The target was a two-component transcriptional regulator from Pseudomonadota, possibly represented by a single domain. The binder was an antibody Fv with a heavy chain (HC) and a light chain (LC).

Target sequence: MDTLTLDPSSHRVTVDGEALEMGPTEFRLLHFFMTHPERVYSRSQLLDRVWGRNTYVEERTVDVHILRLRKVLAPSGCDRFVQTVRGAGYRFSLQA

Starting Fv: VH: QVQLVESGGGVVRPGRSLRLSCAASGFTFKGFYMNWVRQAPGKGLEWVAYINRSGDEKYYRDSVKGRFTISRDDSKNTLYLQMNSLRTEDTAVYYCARMNRIYATRVGYFDYFDVWGLGTTVTVSS VL: DIVMTQSPLSLSVTPGEPASISCRSSQSLLHSNGLNYLDWYLQKPGHSPQLLIYLASKRFSGVPDRFSGSGSGTEYTLKISRVEAEDVGVYYCMQNFQFPLTFGQGTKLEIK

Folding the sequences together gives this model.
């Protein structure tokens, strides 16, 4: 059973009870995705929602952090939930 | 250190208004759901109101609907409760409570109140 | 509204002895996802409430393992295996299944 759990209070992410270590940006990105599943977000939308308005971060930085998040999730197979929708952006979906 | 501190309580006559504030520190306030819970003198806990992270979803206990408004200002890390048309039965200690929502892929979510404020006393008497 | 009924409303316990508190809900708190949305809080004298147990049986971080929760559906129990002086206070169950969120009446635990 591949239950990916995110706890905002402790900043903990686990898969079936085993902790995953990730940076604070990857945590915020995953937190956003898990609270807004099944919807496609463009890179600019992710910048606004995860980095915040008036950030000076380039849109391509989103791609870097998506890759880092996928890397952390990959040993558990949960990287399959973080999907690229070509021409549109990224989506978190349990229907991999 | 994570902390919630309420203020704005006092003694007022029925029909008057008060605004309670809850100052948050030591955590990212905008990431959390917030609630007000009250406790009348010598009585148990009673949930009053809820607000989601964006501030656009609110729920109230029936006895305060139309009189109380919960709101938040994330730039000030502050939760508010505007209490209009106060009644003697609104007399209580008012707590703000942080609601931590745990997300899990097979379950959806569940939450609990993991941080409570110190409380502020509202007394409504003629 | 879901009515939460606690029993007993008051307990006197000799230190080192067990304590048990029951909580009944007027309708099932068992969600289709398999979880029971019932939490337990302790309010020590002069203090704000603190979380003990969530989802009927899961201990919150830092809560001693002498506290345990059980139950499903409409009936739930909080047990303290060996009561200590620091356990004095009022215990509340709360349903987190639907709005409005509702608490039991409270159970006051005292030391004999």
């Amino acid at each position: 059973m591949d239950t990916l759990t995110l706890d905002p209070s402790s900043h903990r992410v686990t898969v079936d009870g085993e902790a995953l270590e990730m940076g604070p940006t990857e945590f915020r990105l995953l937190h956003f995705f898990m609270t807004h599943p099944e919807r496609v977000y463009s890179r600019s939308q992710l910048l606004d929602r995860v980095w915040g308005r008036n950030t000076y971060v380039e849109e391509r930085t989103v791609d870097v952090h998506i890759l880092r998040l996928r890397k952390v999730l990959a040993p558990s197979g949960c990287d399959r939930f973080v999907q690229t929708v070509r021409g549109a952006g990224y989506r978190f979906s349990l229907q991999a | 250190q994570v902390q919630l501190v309420e203020s704005g309580g006092g003694v007022v006559r029925p029909g008057r208004s008060l605004r309670l504030s809850c100052a948050a520190s030591g955590f990212t306030f905008k990431g959390f759901y917030m609630n007000w819970v009250r406790q009348a003198p010598g009585k148990g806990l009673e949930w009053v109101a809820y607000i989601n992270r964006s501030g656009d979803e609110k729920y109230y206990r029936d006895s305060v609907k139309g009189r109380f408004t919960i709101s938040r200002d994330d730039s000030k890390n502050t939760l508010y409760l505007q209490m209009n048309s106060l009644r003697t039965e609104d007399t209580a200690v008012y707590y703000c409570a942080r609601m931590n929502r745990i997300y899990a892929t097979r379950v959806g979510y569940f939450d609990y109140f993991d941080v409570w404020g110190l409380g502020t006393t509202v007394t409504v008497s003629s | 509204d879901i009515v939460m009924t606690q029993s007993p409303l008051s307990l006197s316990v000799t230190p080192g002895e067990p304590a048990s508190i029951s909580c009944r809900s007027s309708q099932s708190l068992l969600h289709s996802n398999g979880l029971n949305y019932l939490d337990w809080y302790l309010q020590k004298p002069g203090h704000s409430p603190q979380l003990l147990i969530y989802l009927a049986s899961k201990r919150f971080s830092g809560v001693p393992d002498r506290f345990s929760g059980s139950g499903s559906g409409t009936e739930y129990t909080l047990k303290i295996s060996r009561v200590e002086a620091e356990d004095v206070g009022v215990y509340y169950c709360m349903q987190n299944f639907q709005f409005p969120l509702t608490f039991g009446q409270g159970t006051k635990l005292e030391i004999k």

The site on the target comprised the L4 to D7 strand and its flanking loops, a helix bearing F27 to T35, and nearby residues including H11, H36, R49, F81, F92 and L94. Numbering runs sequentially along each chain rather than following an antibody scheme. All structures and outcomes were computed rather than measured, so every statement about binding is a prediction from a modelled interface.

## Design 1: HC Y103F and T105I

The Fv bearing HC Y103F and T105I was predicted to bind about as well as its parent, the starting Fv. Each mutation removed a hydroxyl from CDR-H3. Neither Fv could be placed reliably on the target, so contacts could not be compared, and the parent was retained.

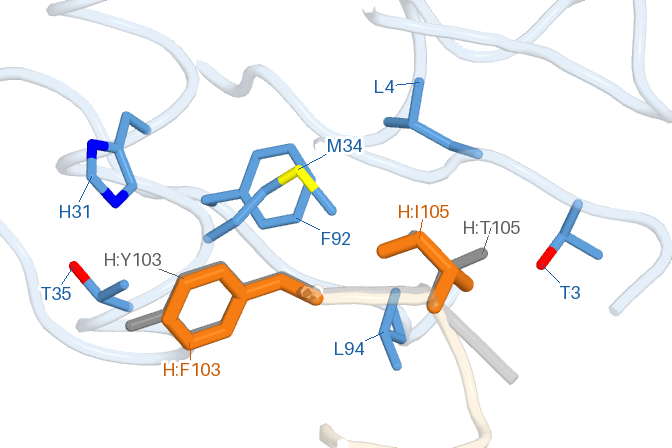
HC Y103F and T105I near target L4, M34 and F92, with old side chains gray, new ones orange and target residues blue. These views use one predicted model apiece and draw its polar contacts as dashes; only those that persist from model to model count as bonds in the text.

## Design 2: HC A104Y and T105V

HC A104Y with T105V decreased predicted binding. The pair added an aromatic ring to CDR-H3 and made the next position nonpolar. With no dependable pose, the loss could not be traced to any contact, and both mutations were dropped.

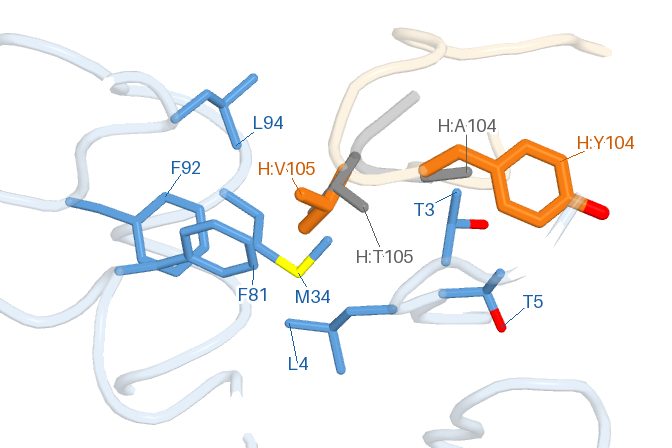
HC A104Y and T105V near target T3, L4, T5 and F81.

## Design 3: HC K30D and Y103V

Predicted affinity after HC K30D and Y103V was greatly improved. The Fv now adopted a defined pose, in which HC V103 formed a main-chain hydrogen bond with target L6 and rested against target M34. Valine favours an extended backbone and may have suited pairing with the target strand. HC D30, in CDR-H1, reversed a charge but made no persistent contact. The two effects were not separated, and this design became the parent.

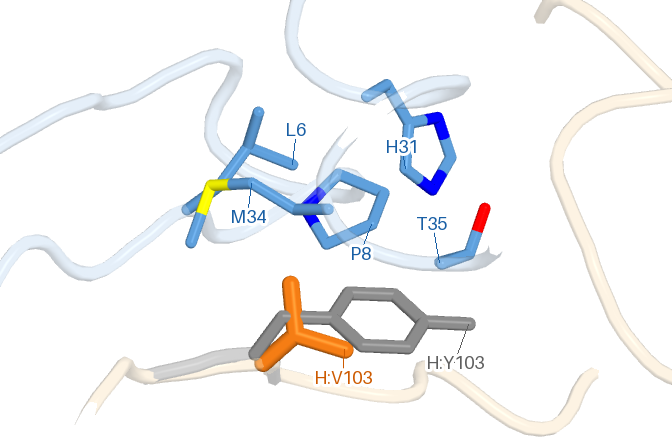
HC Y103V near target L6, H31 and M34.

## Design 4: HC S54E

Modelled binding after HC S54E was stronger. The CDR-H2 serine had made no lasting contact, whereas glutamate hydrogen-bonded to target H36 and formed a salt bridge with target R49. Its reach and negative charge apparently outweighed a new close approach between two positive residues, HC R106 and target R80. The mutation was carried forward.

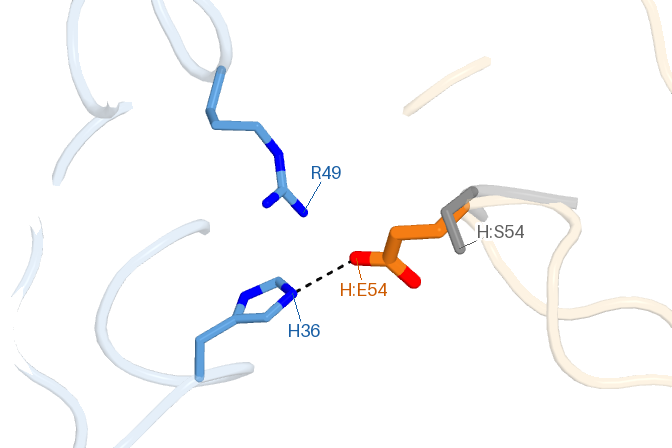
HC S54E beside target H36 and R49.

## Design 5: HC E54D and R101V

Under HC E54D and R101V, computed affinity fell sharply. The shorter aspartate kept the bonds to target H36 and R49 and also packed against the histidine. HC position 101, in CDR-H3, only grazed target L6 and P8 with either side chain. The contacts did not explain the loss, and neither mutation was kept.

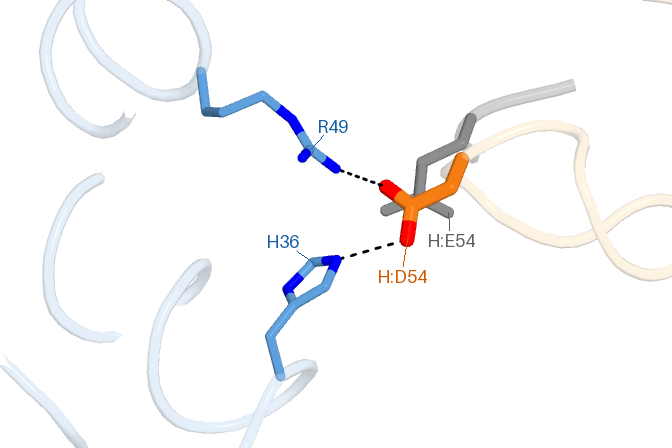
HC E54D beside target H36 and R49.

## Design 6: HC R53S and N100S

The HC R53S and N100S variant was predicted to perform far worse than the parent. HC R53 had lain against target H31 and hydrogen-bonded to target T35, while HC N100 had hydrogen-bonded to target D7 and to both the side chain and backbone of target S9. The variant had no reliable pose and was discarded. Serine was probably too short to preserve one or both sets of contacts.

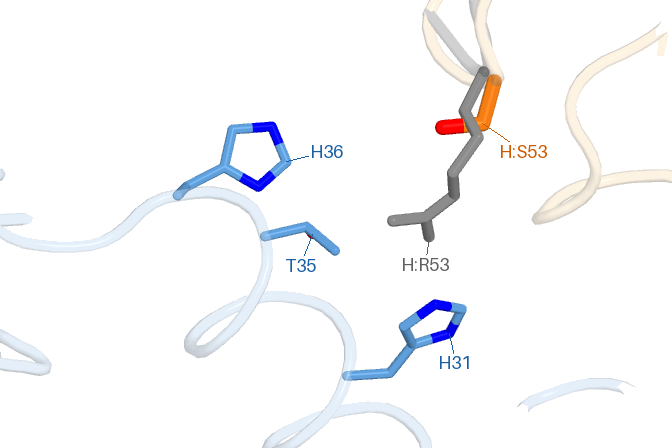
HC R53S, laid onto the parent's pose, near target H31, T35 and H36.

## Design 7: HC E54R

The Fv bearing HC E54R was expected to hold the target far less well than the parent. The bonds to target H36 and R49 were lost, and a positive charge now sat beside target R49, making repulsion a likely contributor. A new hydrogen bond from HC R53 to target H31 did not compensate, and glutamate was retained.

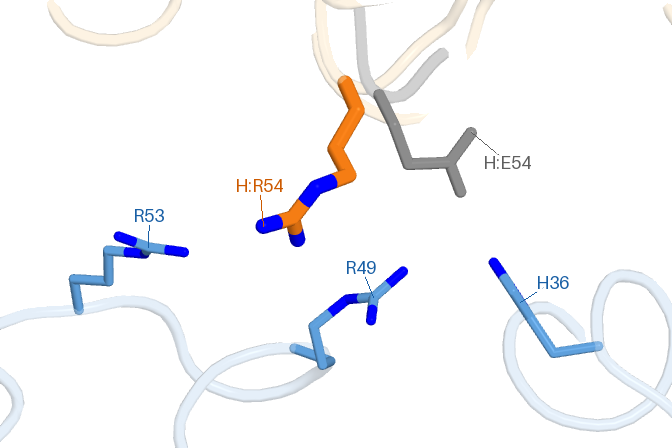
HC E54R near the target's H36, R49 and R53.

## Design 8: HC A104N

HC A104N increased predicted binding. The CDR-H3 alanine had packed against target T5 alone, whereas asparagine also reached target T3. The like-charge approach between HC R106 and target R80 disappeared as well. Either change may have contributed, and this design became the parent.

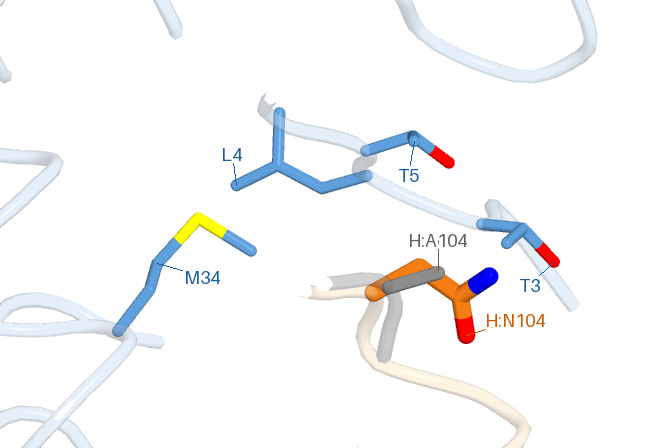
HC A104N beside target T3, L4 and T5.

## Design 9: HC Y112N

Computed affinity after HC Y112N was essentially unchanged. This CDR-H3 tyrosine had only brushed target D7 and S9, and asparagine made no stable contact, suggesting that the ring contributed little. The parent was retained.

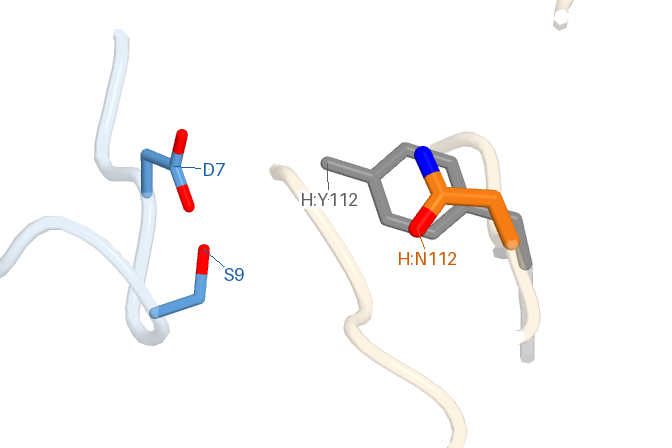
HC Y112N near target D7 and S9.

## Design 10: HC N104H

Predicted binding after HC N104H was much weaker. Histidine preserved the packing against target T3 and T5 and added a hydrogen bond to the latter, so the contacts did not account for the result. Its larger, rigid ring may have fitted poorly beside the strand. Asparagine was kept.

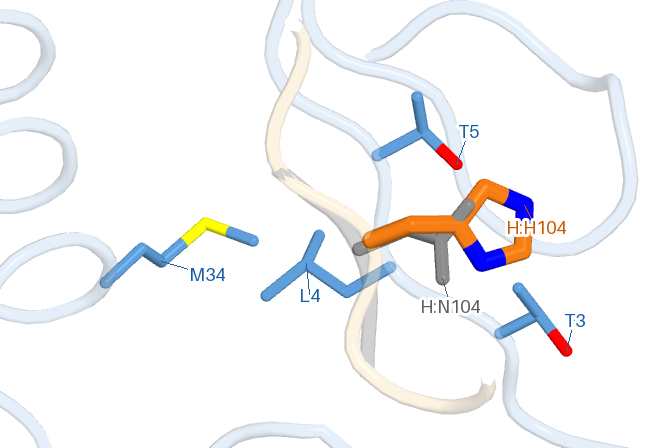
HC N104H beside target T3, L4 and T5.

## Design 11: HC Y112H

Under HC Y112H, modelled affinity held roughly steady. Like asparagine, histidine gave up the marginal contact with target D7 and S9 at no evident cost, consistent with a peripheral position. Tyrosine stayed in place.

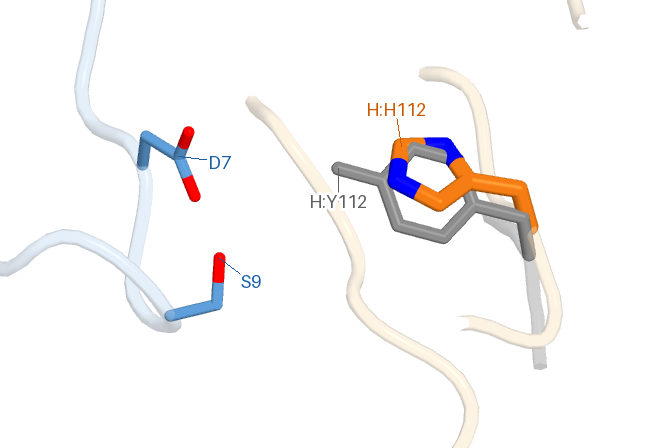
HC Y112H near target D7 and S9.

## Design 12: HC E54T and N104T

The HC E54T and N104T variant performed far worse than the parent in predicted binding. HC T54 lost the hydrogen bond to target H36 and offered no charge to complement target R49. HC T104 still touched target T5 but no longer reached target T3. Either loss could have mattered, and both mutations were dropped.

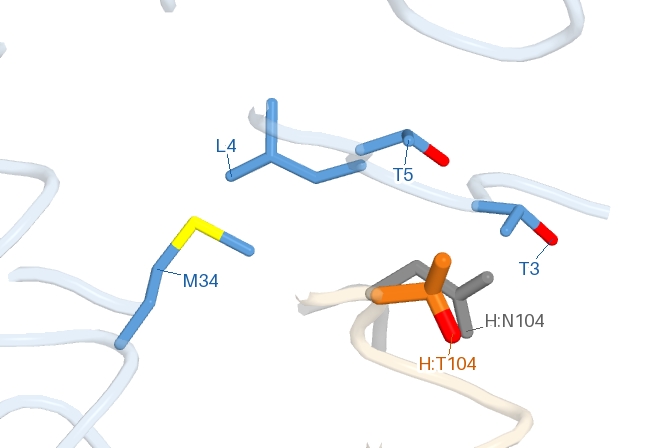
HC N104T beside target T3, L4 and T5.

## Design 13: HC I102L and V103W

The Fv bearing HC I102L and V103W was predicted to bind far more weakly than the parent. HC L102 packed against target D7 as isoleucine had. HC W103 kept the main-chain bond to target L6, but its packing shifted from target L6 and M34 to M34 and T35.

HC N104 gained a hydrogen bond to target T5, while HC R53 and E54 lost their contacts with target H31, T35 and H36. The bulky indole may have pushed CDR-H2 away from the helix, although it was not tested alone. The parent was retained.

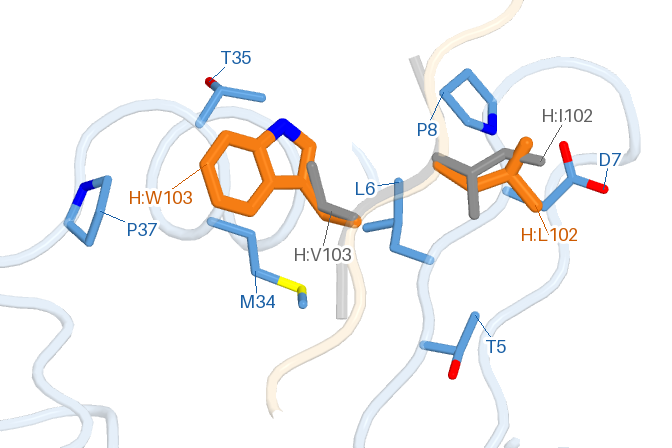
HC I102L and V103W near target L6, D7, M34 and T35.

## Design 14: HC G31F and I102V

HC G31F with I102V increased computed binding. In CDR-H1, glycine had scarcely reached target P8 and H31, whereas phenylalanine nestled against target P8, H11, F27, R28 and H31, a ring-rich patch suited to an aromatic side chain. HC V102 preserved the packing against target D7. The added packing offered a plausible explanation, but neither mutation was isolated. Both were carried forward.

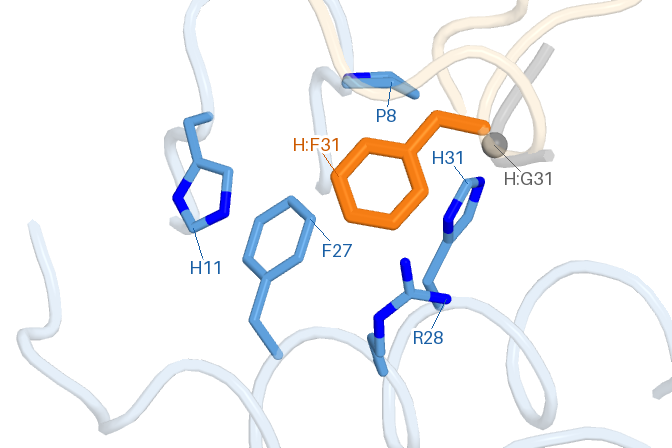
HC G31F among target P8, H11, F27, R28 and H31.

## Design 15: HC F32L and V103N

Predicted affinity after HC F32L and V103N was greatly reduced. HC F32, in CDR-H1, had covered target P8 and S9, and leucine made no consistent contact. HC N103 kept the main-chain bond to target L6 and the contact with target M34 but stopped packing against L6. HC N104 also lost its packing against target T3 and T5.

New hydrogen bonds, from HC N104 to target T5 and from HC D114 to target S9, apparently could not replace the lost packing. The two mutations were not separated, and neither was kept.

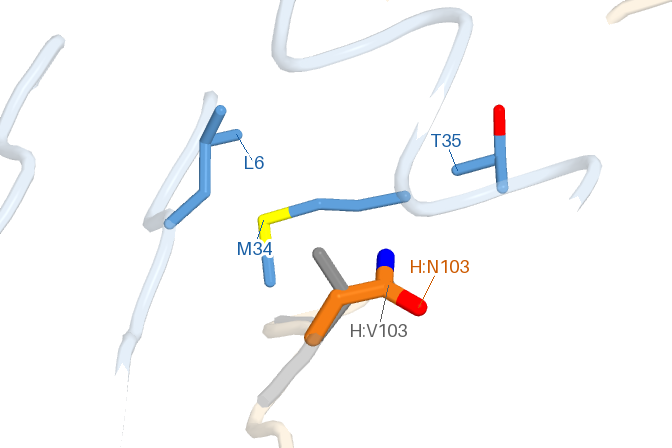
HC V103N beside target L6, M34 and T35.

## The highest-ranked design and the target's preferences

Design 14 ranked highest, with predicted binding far stronger than that of the starting Fv. It carried HC K30D, G31F, S54E, I102V, Y103V and A104N, and its LC was unchanged.

Final Fv: VH: QVQLVESGGGVVRPGRSLRLSCAASGFTFDFFYMNWVRQAPGKGLEWVAYINREGDEKYYRDSVKGRFTISRDDSKNTLYLQMNSLRTEDTAVYYCARMNRVVNTRVGYFDYFDVWGLGTTVTVSS VL: DIVMTQSPLSLSVTPGEPASISCRSSQSLLHSNGLNYLDWYLQKPGHSPQLLIYLASKRFSGVPDRFSGSGSGTEYTLKISRVEAEDVGVYYCMQNFQFPLTFGQGTKLEIK

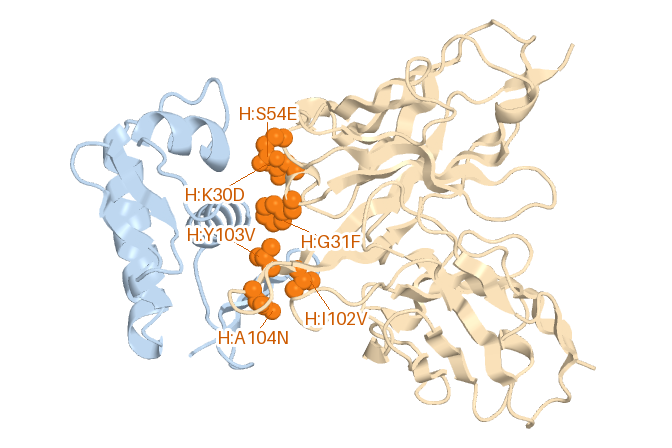
The whole final complex, with the target pale blue, the binder pale orange and side chains that differ from the start as orange spheres.

The confidently modelled interface rested on the HC loops. In CDR-H3, the predictions favoured a backbone paired with the target strand, HC V103 bonding to target L6 and HC T105 to target L4. Their compact, branched side chains met hydrophobic surface, the valine at target L6 and M34 and the threonine at target F81, F92 and L94. HC V102 lay against target D7, and asparagines served at HC 100, bonding to target D7 and S9, and at HC 104, covering target T3 and T5.

In CDR-H1, the predictions favoured aromatic rings at HC 31 and 32 around target P8, accompanied by the acidic HC D30, which formed a salt bridge with target R28 in the final model. In CDR-H2, they favoured arginine at HC 53 against target H31 and T35, and glutamate at HC 54 facing target H36 and R49. HC 112 tolerated both replacements tried.

The clearest things to avoid, according to the predictions, were a positive charge at HC 54 and histidine at HC 104. Paired mutations also argued, less directly, against a very bulky or polar residue at HC 103 and against shortening HC F32, R53, E54 or N100. An extra hydrogen bond was not by itself a sign of stronger predicted binding.